Substitutions in a nanobody directed at CyaY

Target, the iron-sulfur cluster assembly protein CyaY from Alphaproteobacteria: MDASAFEELAAKTLESLFEAIDDAIGDDADVDFDNGILTVELEDGRAYVVNKHAPNLQIWLSSPISGAAHFAFDEAIGAWLSTRGGETLMEVLNTEFSQIAGEQVSLS

Starting nanobody (VHH): EVQLVESGGGLVQPGRSLTLSCAASGFTSDIGQVGWYRQAPGKQRELVAAIIDENTKYADSVKGRFTISRDNAKNSIYLQMNSLRPEDTALYYCAAQSDESGDQYWGQGTQVTVSS

A model of the two together, with the target as the first chain:
């Protein structure tokens, strides 16, 4: 994937995540998307940060539950896949937001 | 070995200012994303401020009072804290991610206590 394609895809991904997260938990969290950086501030003060990291063509996640994780787009499966194995970005967020909400959260 | 060392904490009166410093060493590449976090006794660690891709982010509780900055030549990260309040009392941690590996590192923390 070249840098221009990465920038476009990462921006669309983060924008879609912002809308989905805000719809799912926005009553219980401060969800913000500004300057390409998605933040989710929970009521207890914990915060998620999701941003692109262009030098490595990755989306980076800072999770208060699981820590730092990095995702590269896998064109064969059409998903942002963890560079350290196994999970997609959506799978991690669905799992963790479901834990936080105490009910099933399924982001698109 | 990568190390982050915070300094500048202390006991101050409400309304006063402090500057926290974080010295980074042992990185084999440029430091990428940097931030300050804090944890008060019995509470979860929370984001205070971050620099991400030349943009800054602040927790709502500190906007307008705190400023994060960095000096790449010194590999140092700073937090200017103005108009300090008792609720800012916490252990403050510096965090950084390597640009190349993306590994995240944490300091040991510096205590800030705001009390009359």
């Amino acid at each position: 994937m070249d840098a221009s394609a990465f920038e476009e895809l990462a921006a669309k991904t983060l924008e879609s995540l912002f809308e989905a997260i805000d719809d799912a938990i926005g009553d219980d969290a401060d969800v913000d998307f500004d300057n390409g950086i998605l933040t989710v501030e929970l009521e207890d003060g914990r915060a998620y940060v999701v941003n692109k990291h262009a030098p490595n063509l990755q989306i980076w996640l800072s999770s208060p539950i699981s820590g730092a994780a990095h995702f590269a787009f896998d064109e064969a499966i059409g998903a942002w896949l963890s560079t350290r194995g196994g999970e997609t970005l959506m799978e991690v967020l669905n799992t963790e937001f479901s834990q936080i909400a105490g009910e099933q959260v399924s982001l698109s | 070995e990568v190390q982050l060392v915070e300094s500048g904490g202390g006991l101050v009166q409400p309304g006063r200012s402090l500057t926290l410093s974080c010295a980074a060493s042992g990185f084999t590449s440029d430091i990428g994303q940097v931030g300050w976090y804090r944890q008060a006794p019995g509470k979860q660690r929370e984001l205070v401020a971050a620099i991400i891709d030349e943009n800054t982010k602040y927790a709502d509780s500190v906007k307008g009072r705190f400023t994060i900055s960095r000096d790449n030549a010194k590999n140092s990260i700073y937090l200017q804290m103005n108009s300090l309040r008792p609720e800012d009392t916490a252990l403050y941690y510096c965090a950084a991610q390597s640009d190349e590996s993306g590994d995240q590192y944490w300091g040991q923390g510096t205590q800030v206590t705001v009390s009359s």

The site lay mainly on the target's β-strands, where Ile37, Val49 and Trp60 offered nonpolar surface among polar residues such as Asn51, His53 and His70. It also took in acidic Asp30, Asp32 and Glu41, along with Asn56 in a helix and Arg84 in a loop. All structures were computed, and each change in binding reflects how a structure predictor rated the variant's interface, with nothing measured. Each trial was made on the template, meaning the best design so far, and compared with it. Numbering runs sequentially along each chain and follows no antibody scheme.

Trial 1. E100L replaced a CDR3 glutamate whose backbone hydrogen-bonded to target Asn56. Predicted affinity was essentially unchanged, and the starting design remained the template. Leucine kept the same bond, which suggested that the main chain mattered more here than the side chain.

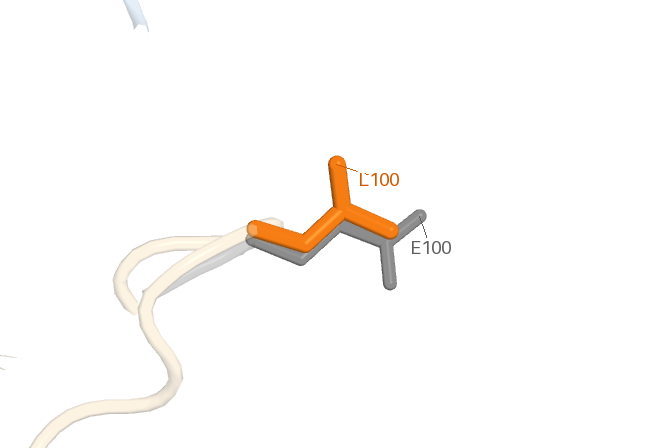
E100L, with the old side chain gray and the new one orange; target residues, blue in close-ups, are too distant to appear here. Dashes in these pictures mark polar contacts in a single prediction; the description keeps to bonds found in a majority of the models.

Trial 2. Q104E altered a CDR3 glutamine that only grazed target Ser62 and Ala68. The variant outperformed the template in silico and took its place. Glu104 sat more firmly against Ala68. Since the two side chains are nearly the same shape, the charge may have helped position this end of the loop, although no salt bridge appeared.

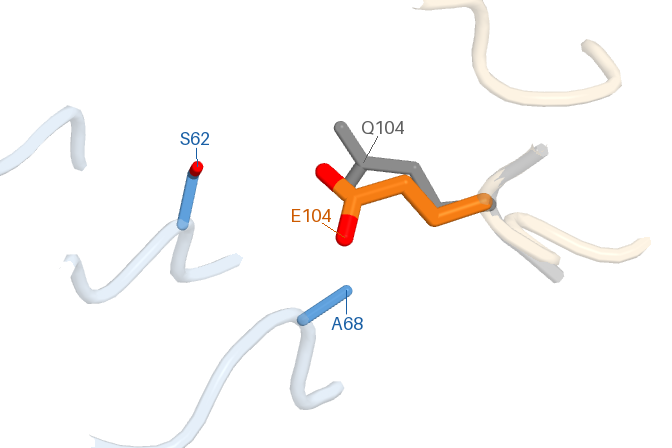
Q104E beside target Ser62 and Ala68.

Trial 3. N55D+A59Y changed CDR2, where Asn55 hydrogen-bonded to target Asn35 and Ala59 lay just within reach of target Glu41. Predicted affinity decreased sharply, and the nanobody could not be placed reliably. An added negative charge or a bulky ring near the target's acidic patch could have been responsible, but the two were not separated.

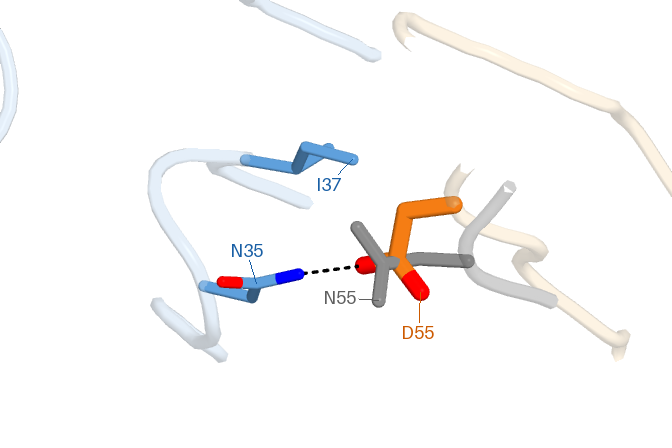
N55D with target Asn35 and Ile37.

Trial 4. Q33F+D99N paired substitutions in CDR1 and CDR3. Gln33 had hydrogen-bonded to target Asn51 and rested on Trp60, while the Asp99 backbone bonded to target His53. The pair underperformed in silico. Phe33 merely brushed target Val49, and Asn99 bonded to His53 and, through its backbone, Asn56. Either a poorly seated ring or the lost charge might explain the decline.

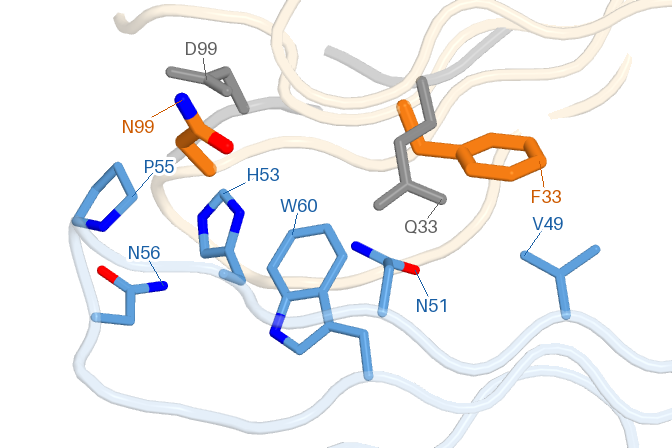
Q33F+D99N among target Val49, Asn51, His53, Asn56 and Trp60.

Trial 5. D53T+S101T replaced CDR2 Asp53 and CDR3 Ser101, which made glancing contact with target Lys52 and His70, respectively. The combination was expected to reduce affinity. Thr53 had no stable partner, and Thr101 remained at the margin of His70. These small differences did not account for the loss.

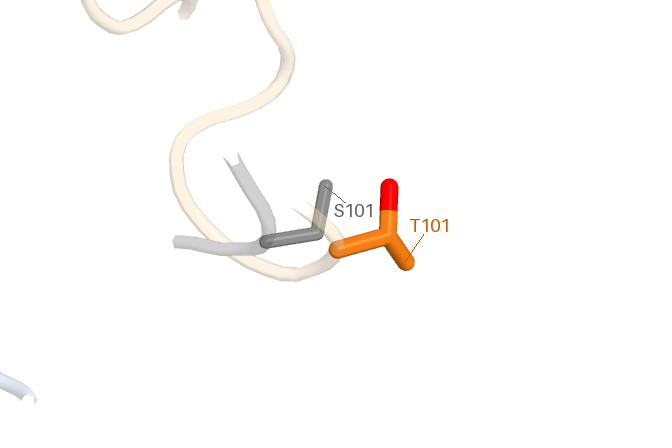
S101T, with no target residue near enough to be drawn.

Trial 6. K57Y exchanged a CDR2 lysine that formed a salt bridge with target Asp32 and lay against Ile37 and Thr39. The variant performed about as well as the template in silico and was not carried forward. Tyrosine kept the Thr39 contact and hydrogen-bonded to target Glu41, plausibly offsetting the missing salt bridge.

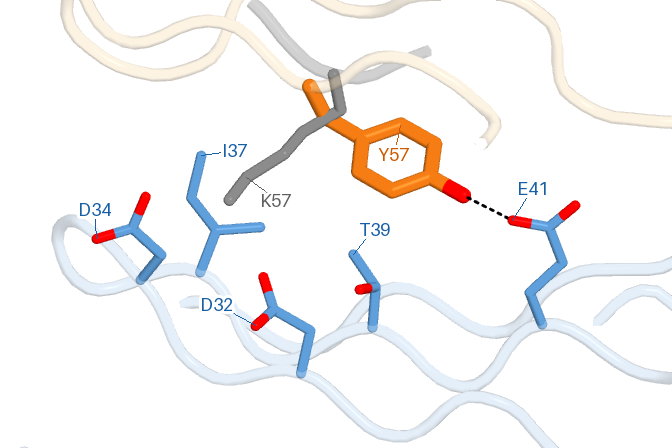
K57Y with target Asp32, Ile37, Thr39 and Glu41.

Trial 7. N55M replaced the CDR2 asparagine that hydrogen-bonded to target Asn35. Predicted affinity decreased. Methionine lay against target Asn35 and Ile37 but made no hydrogen bond, so nonpolar contact seemed a poor exchange for an amide pairing with another amide.

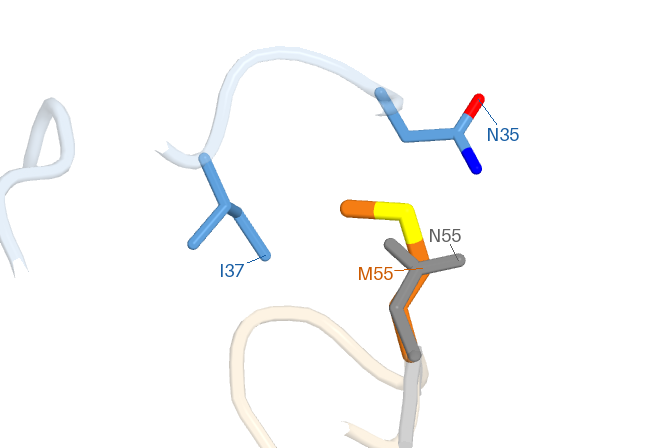
N55M next to target Asn35 and Ile37.

Trial 8. I52L+E104Y changed CDR2 Ile52, which rested on target Ile37 and Asn51, and CDR3 Glu104, which rested on target Ala68. The variant underperformed heavily in silico. No dependable model of the complex emerged, so contacts could not show which substitution mattered.

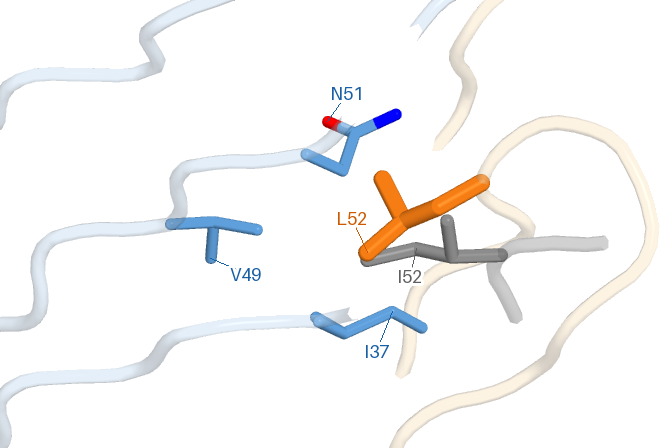
I52L with target Ile37, Val49 and Asn51.

Trial 9. E104Y alone replaced the glutamate beside target Ala68. Predicted affinity again decreased steeply, with no trustworthy binding orientation. Tyrosine was therefore sufficient for a loss like that in trial 8. The position had accommodated glutamine and favored glutamate, so the ring was perhaps too bulky, besides lacking the charge.

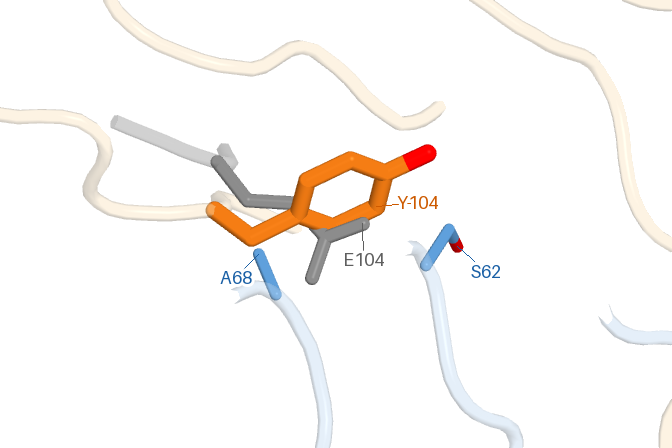
E104Y beside target Ser62 and Ala68.

Trial 10. I52L alone moved the branch point of the side chain lying on target Ile37 and Asn51. This was expected to reduce affinity, though less severely than E104Y. Leucine retained Ile37 but lost Asn51, and framework Leu47 parted from target Ala47. With size and hydrophobicity conserved, isoleucine's shape probably fitted the strand surface better.

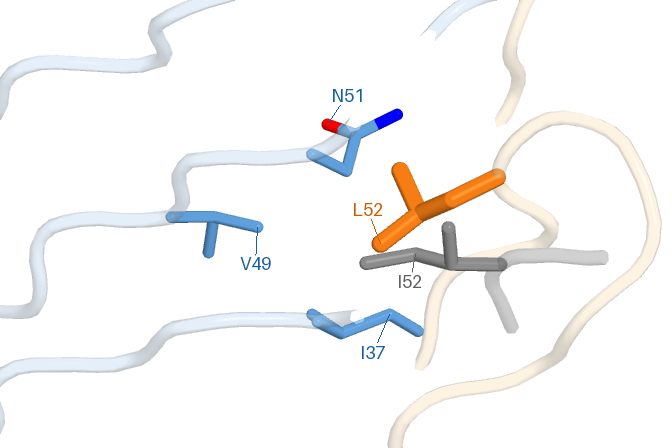
I52L against target Ile37, Val49 and Asn51.

Trial 11. S101D+G102Q changed neighbors in CDR3. Ser101 scarcely reached target His70, to which the Gly102 backbone hydrogen-bonded. Predicted affinity increased greatly, and the variant became the template. The Asp101 backbone now bonded to target Arg84, which Gln102 only skimmed. Binder Gln97 gained contact with target Ala68 and a hydrogen bond to His70, while binder Asp99 traded its backbone bond to His53 for a side-chain bond to Asn56. The loop appeared to have settled into a better arrangement, perhaps helped by negative charge near the arginine, but neither substitution could be credited alone.

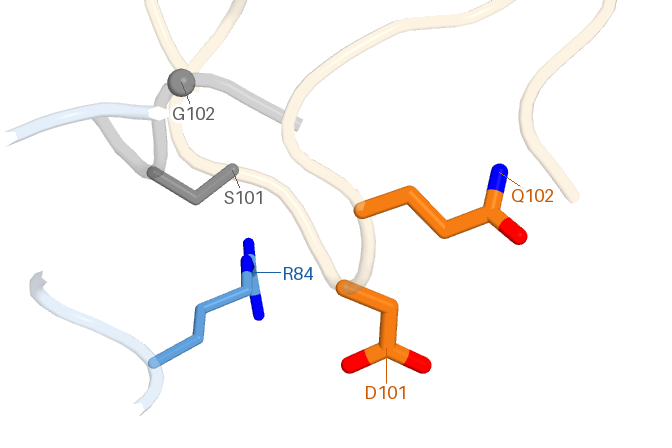
S101D+G102Q near target Arg84, with the old binder laid onto the new pose.

Trial 12. D53L replaced the CDR2 aspartate at the fringe of target Lys52 and His53. It underperformed the new template in silico. Leucine settled against target His53 and Pro55, but binder Asp99 lost its bond to Asn56, and the backbones of Glu100 and Asp101 released target Arg84. The local gain seemed to come at the expense of CDR3.

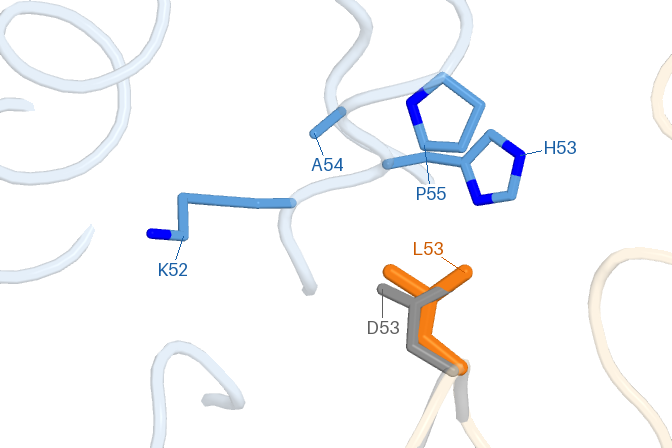
D53L with target Lys52, His53, Ala54 and Pro55.

Trial 13. Q33S+D99E shortened the CDR1 residue contacting target Asn51 and Trp60 and lengthened the CDR3 residue bonded to target Asn56. A large decrease in predicted affinity followed. Ser33 hardly reached Trp60, while Glu99 bonded to target His53 and leaned on Trp60. The backbone bonds from binder Glu100 and Asp101 to Arg84 disappeared. A gap at position 33, a displaced CDR3, or both may have contributed.

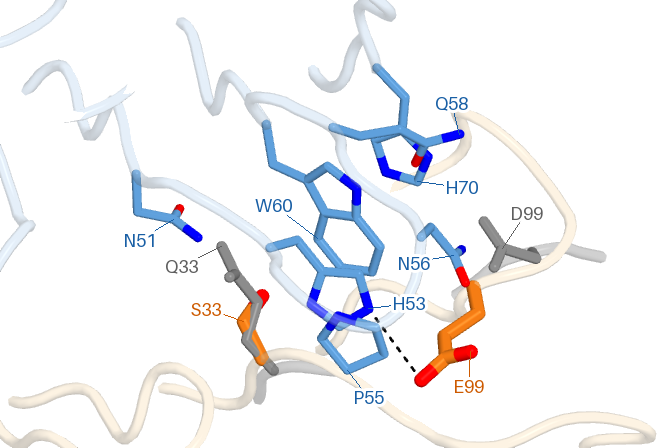
Q33S+D99E among target Asn51, His53, Asn56 and Trp60.

Trial 14. N55L+D103E changed Asn55, then lying against target Asn35 and Ile37, and CDR3 Asp103. That aspartate nestled against target Ala68, Ala69, His70 and Arg84, with a hydrogen bond to the histidine and a salt bridge to the arginine. The pair was expected to reduce affinity substantially. Leu55 kept the same neighbors, whereas Glu103 preserved only the salt bridge, and nearby CDR3 bonds to Asn56 and Arg84 were lost. The longer acid possibly pushed the loop out of place, though leucine may have shared the cost.

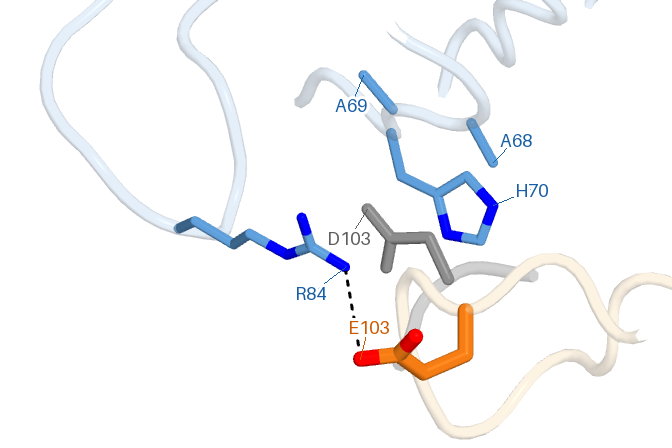
D103E with target Ala68, Ala69, His70 and Arg84.

Trial 15. N55Q+D103P altered the same residues, one beside target Asn35 and Ile37, the other bonded to His70 and Arg84. Predicted affinity held roughly level, and the template was retained. Gln55 hydrogen-bonded to the side chain and backbone of Asn35. Pro103 kept the aspartate's close fit without its polar bonds. Fit may thus have mattered more than charge at position 103, unless the glutamine masked a loss.

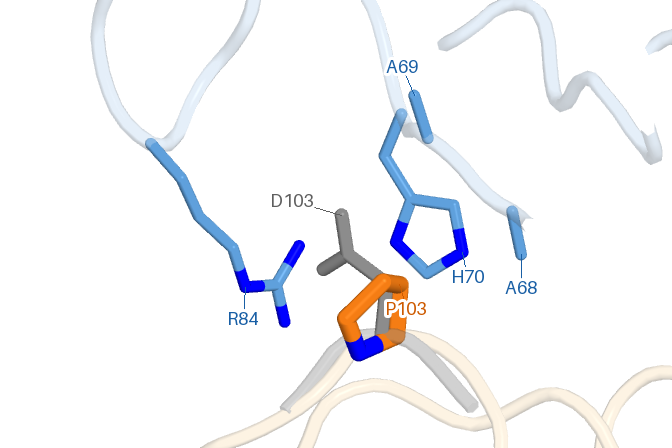
D103P against target Ala68, Ala69, His70 and Arg84.

Trial 16. Q97I+D103E changed that closely fitted aspartate together with CDR3 Gln97, which touched target Trp60 and Ala68 and hydrogen-bonded to His70. In silico, the variant underperformed by a wide margin. Ile97 retained only Trp60, and Glu103 only its salt bridge. The same CDR3 bonds broke as in trial 14, pointing toward the shared D103E, although it was never tested alone.

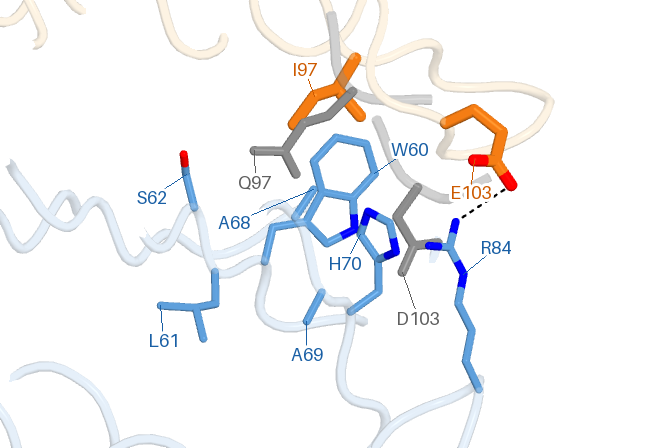
Q97I+D103E with target Trp60, Ala68, His70 and Arg84.

Trial 17. D99L replaced the CDR3 carboxylate that hydrogen-bonded to target Asn56. Predicted affinity decreased markedly. Leucine made only faint contact with target His53, Asn56 and Trp60, and binder Glu100 and Asp101 again let go of Arg84. Binder Gln102 gained bonds to target His70 and Thr83 without compensating. Asp99 probably anchored the loop in a way a nonpolar side chain could not.

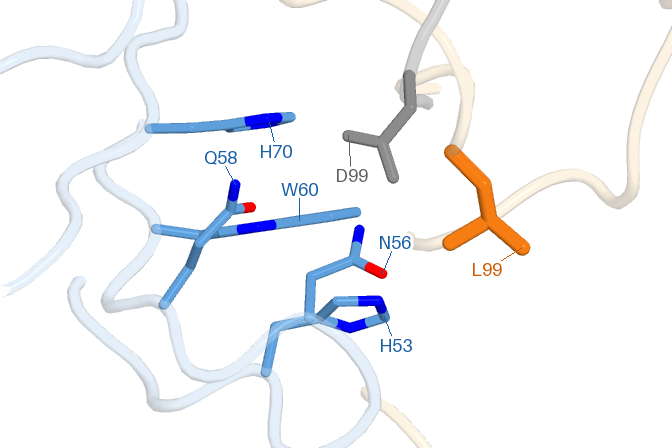
D99L among target His53, Asn56 and Trp60.

Trial 18. Q33F, this time alone, replaced the CDR1 glutamine that bonded to target Asn51 and rested on Trp60. The substitution was expected to enhance affinity and entered the template. Phe33 lay against target Val49, Trp60 and Ser62. Binder Asp53 also gained a bond to target His53, as did the Gln102 backbone to Arg84. Covering the nonpolar patch with an aromatic ring likely outweighed the lost hydrogen bond. The ring had not seated this way in trial 4, perhaps because of D99N or the earlier CDR3 sequence.

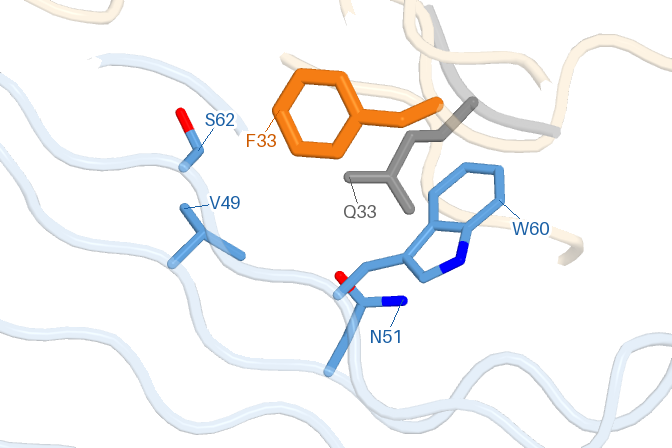
Q33F with target Val49, Asn51, Trp60 and Ser62.

Trial 19. Q102E added charge to a CDR3 residue whose backbone bonded to target Arg84. The variant underperformed in silico. Glu102 gained a salt bridge to Arg84 and a hydrogen bond to target Thr83, but binder Asp99 lost its bonds to Asn56 and His70, and Glu100 its backbone bond to Arg84. The new ion pair apparently drew the loop away from a better overall arrangement.

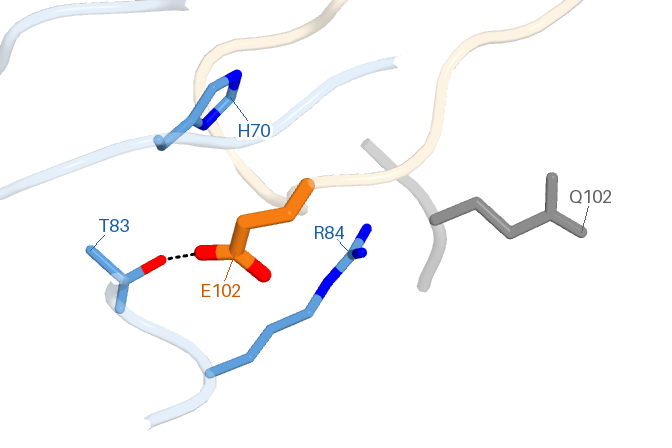
Q102E near target His70, Thr83 and Arg84, with the old binder laid onto the new pose.

The best design was that of trial 18, carrying Q33F+S101D+G102Q+Q104E. It far outperformed the starting nanobody in silico, and its interface was predicted with confidence.

Final sequence: EVQLVESGGGLVQPGRSLTLSCAASGFTSDIGFVGWYRQAPGKQRELVAAIIDENTKYADSVKGRFTISRDNAKNSIYLQMNSLRPEDTALYYCAAQSDEDQDEYWGQGTQVTVSS

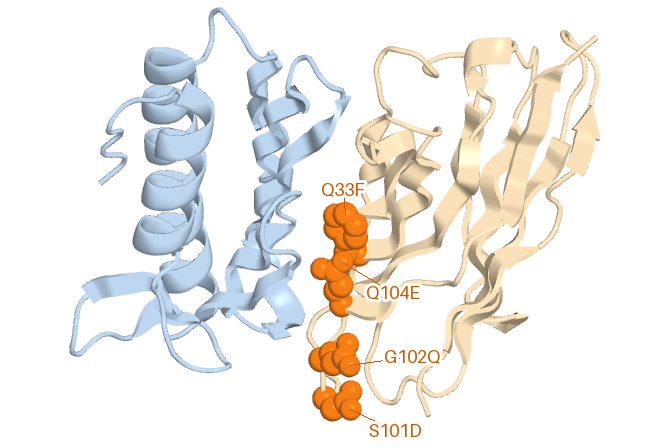
The final complex, with the target pale blue, the binder pale orange and side chains that differ from the start as orange spheres.

Overall, the predictions favored a closely fitted, acidic CDR3 alongside an aromatic CDR1 contact. Phe33 covered target Val49 and Trp60, the Gln97 amide engaged target His70, and the short acid Asp99 bonded to Asn56 and His70. With Asp101 and Gln102 in place, the binder backbone from 100 to 102 held target Arg84. Position 103 appeared to need a compact side chain, and glutamate did best at 104. In CDR2, the predictions favored isoleucine at 52, aspartate at 53 and an amide at 55, with either lysine or tyrosine at 57 to meet the target's acidic patch.

They disfavored tyrosine at 104, leucine at 52, nonpolar replacements at 53, 55 and 99, and glutamate at 102 and probably 103. Above all, they argued against gaining a local contact, even a salt bridge, at the cost of CDR3's hydrogen bonds to target Asn56 and Arg84.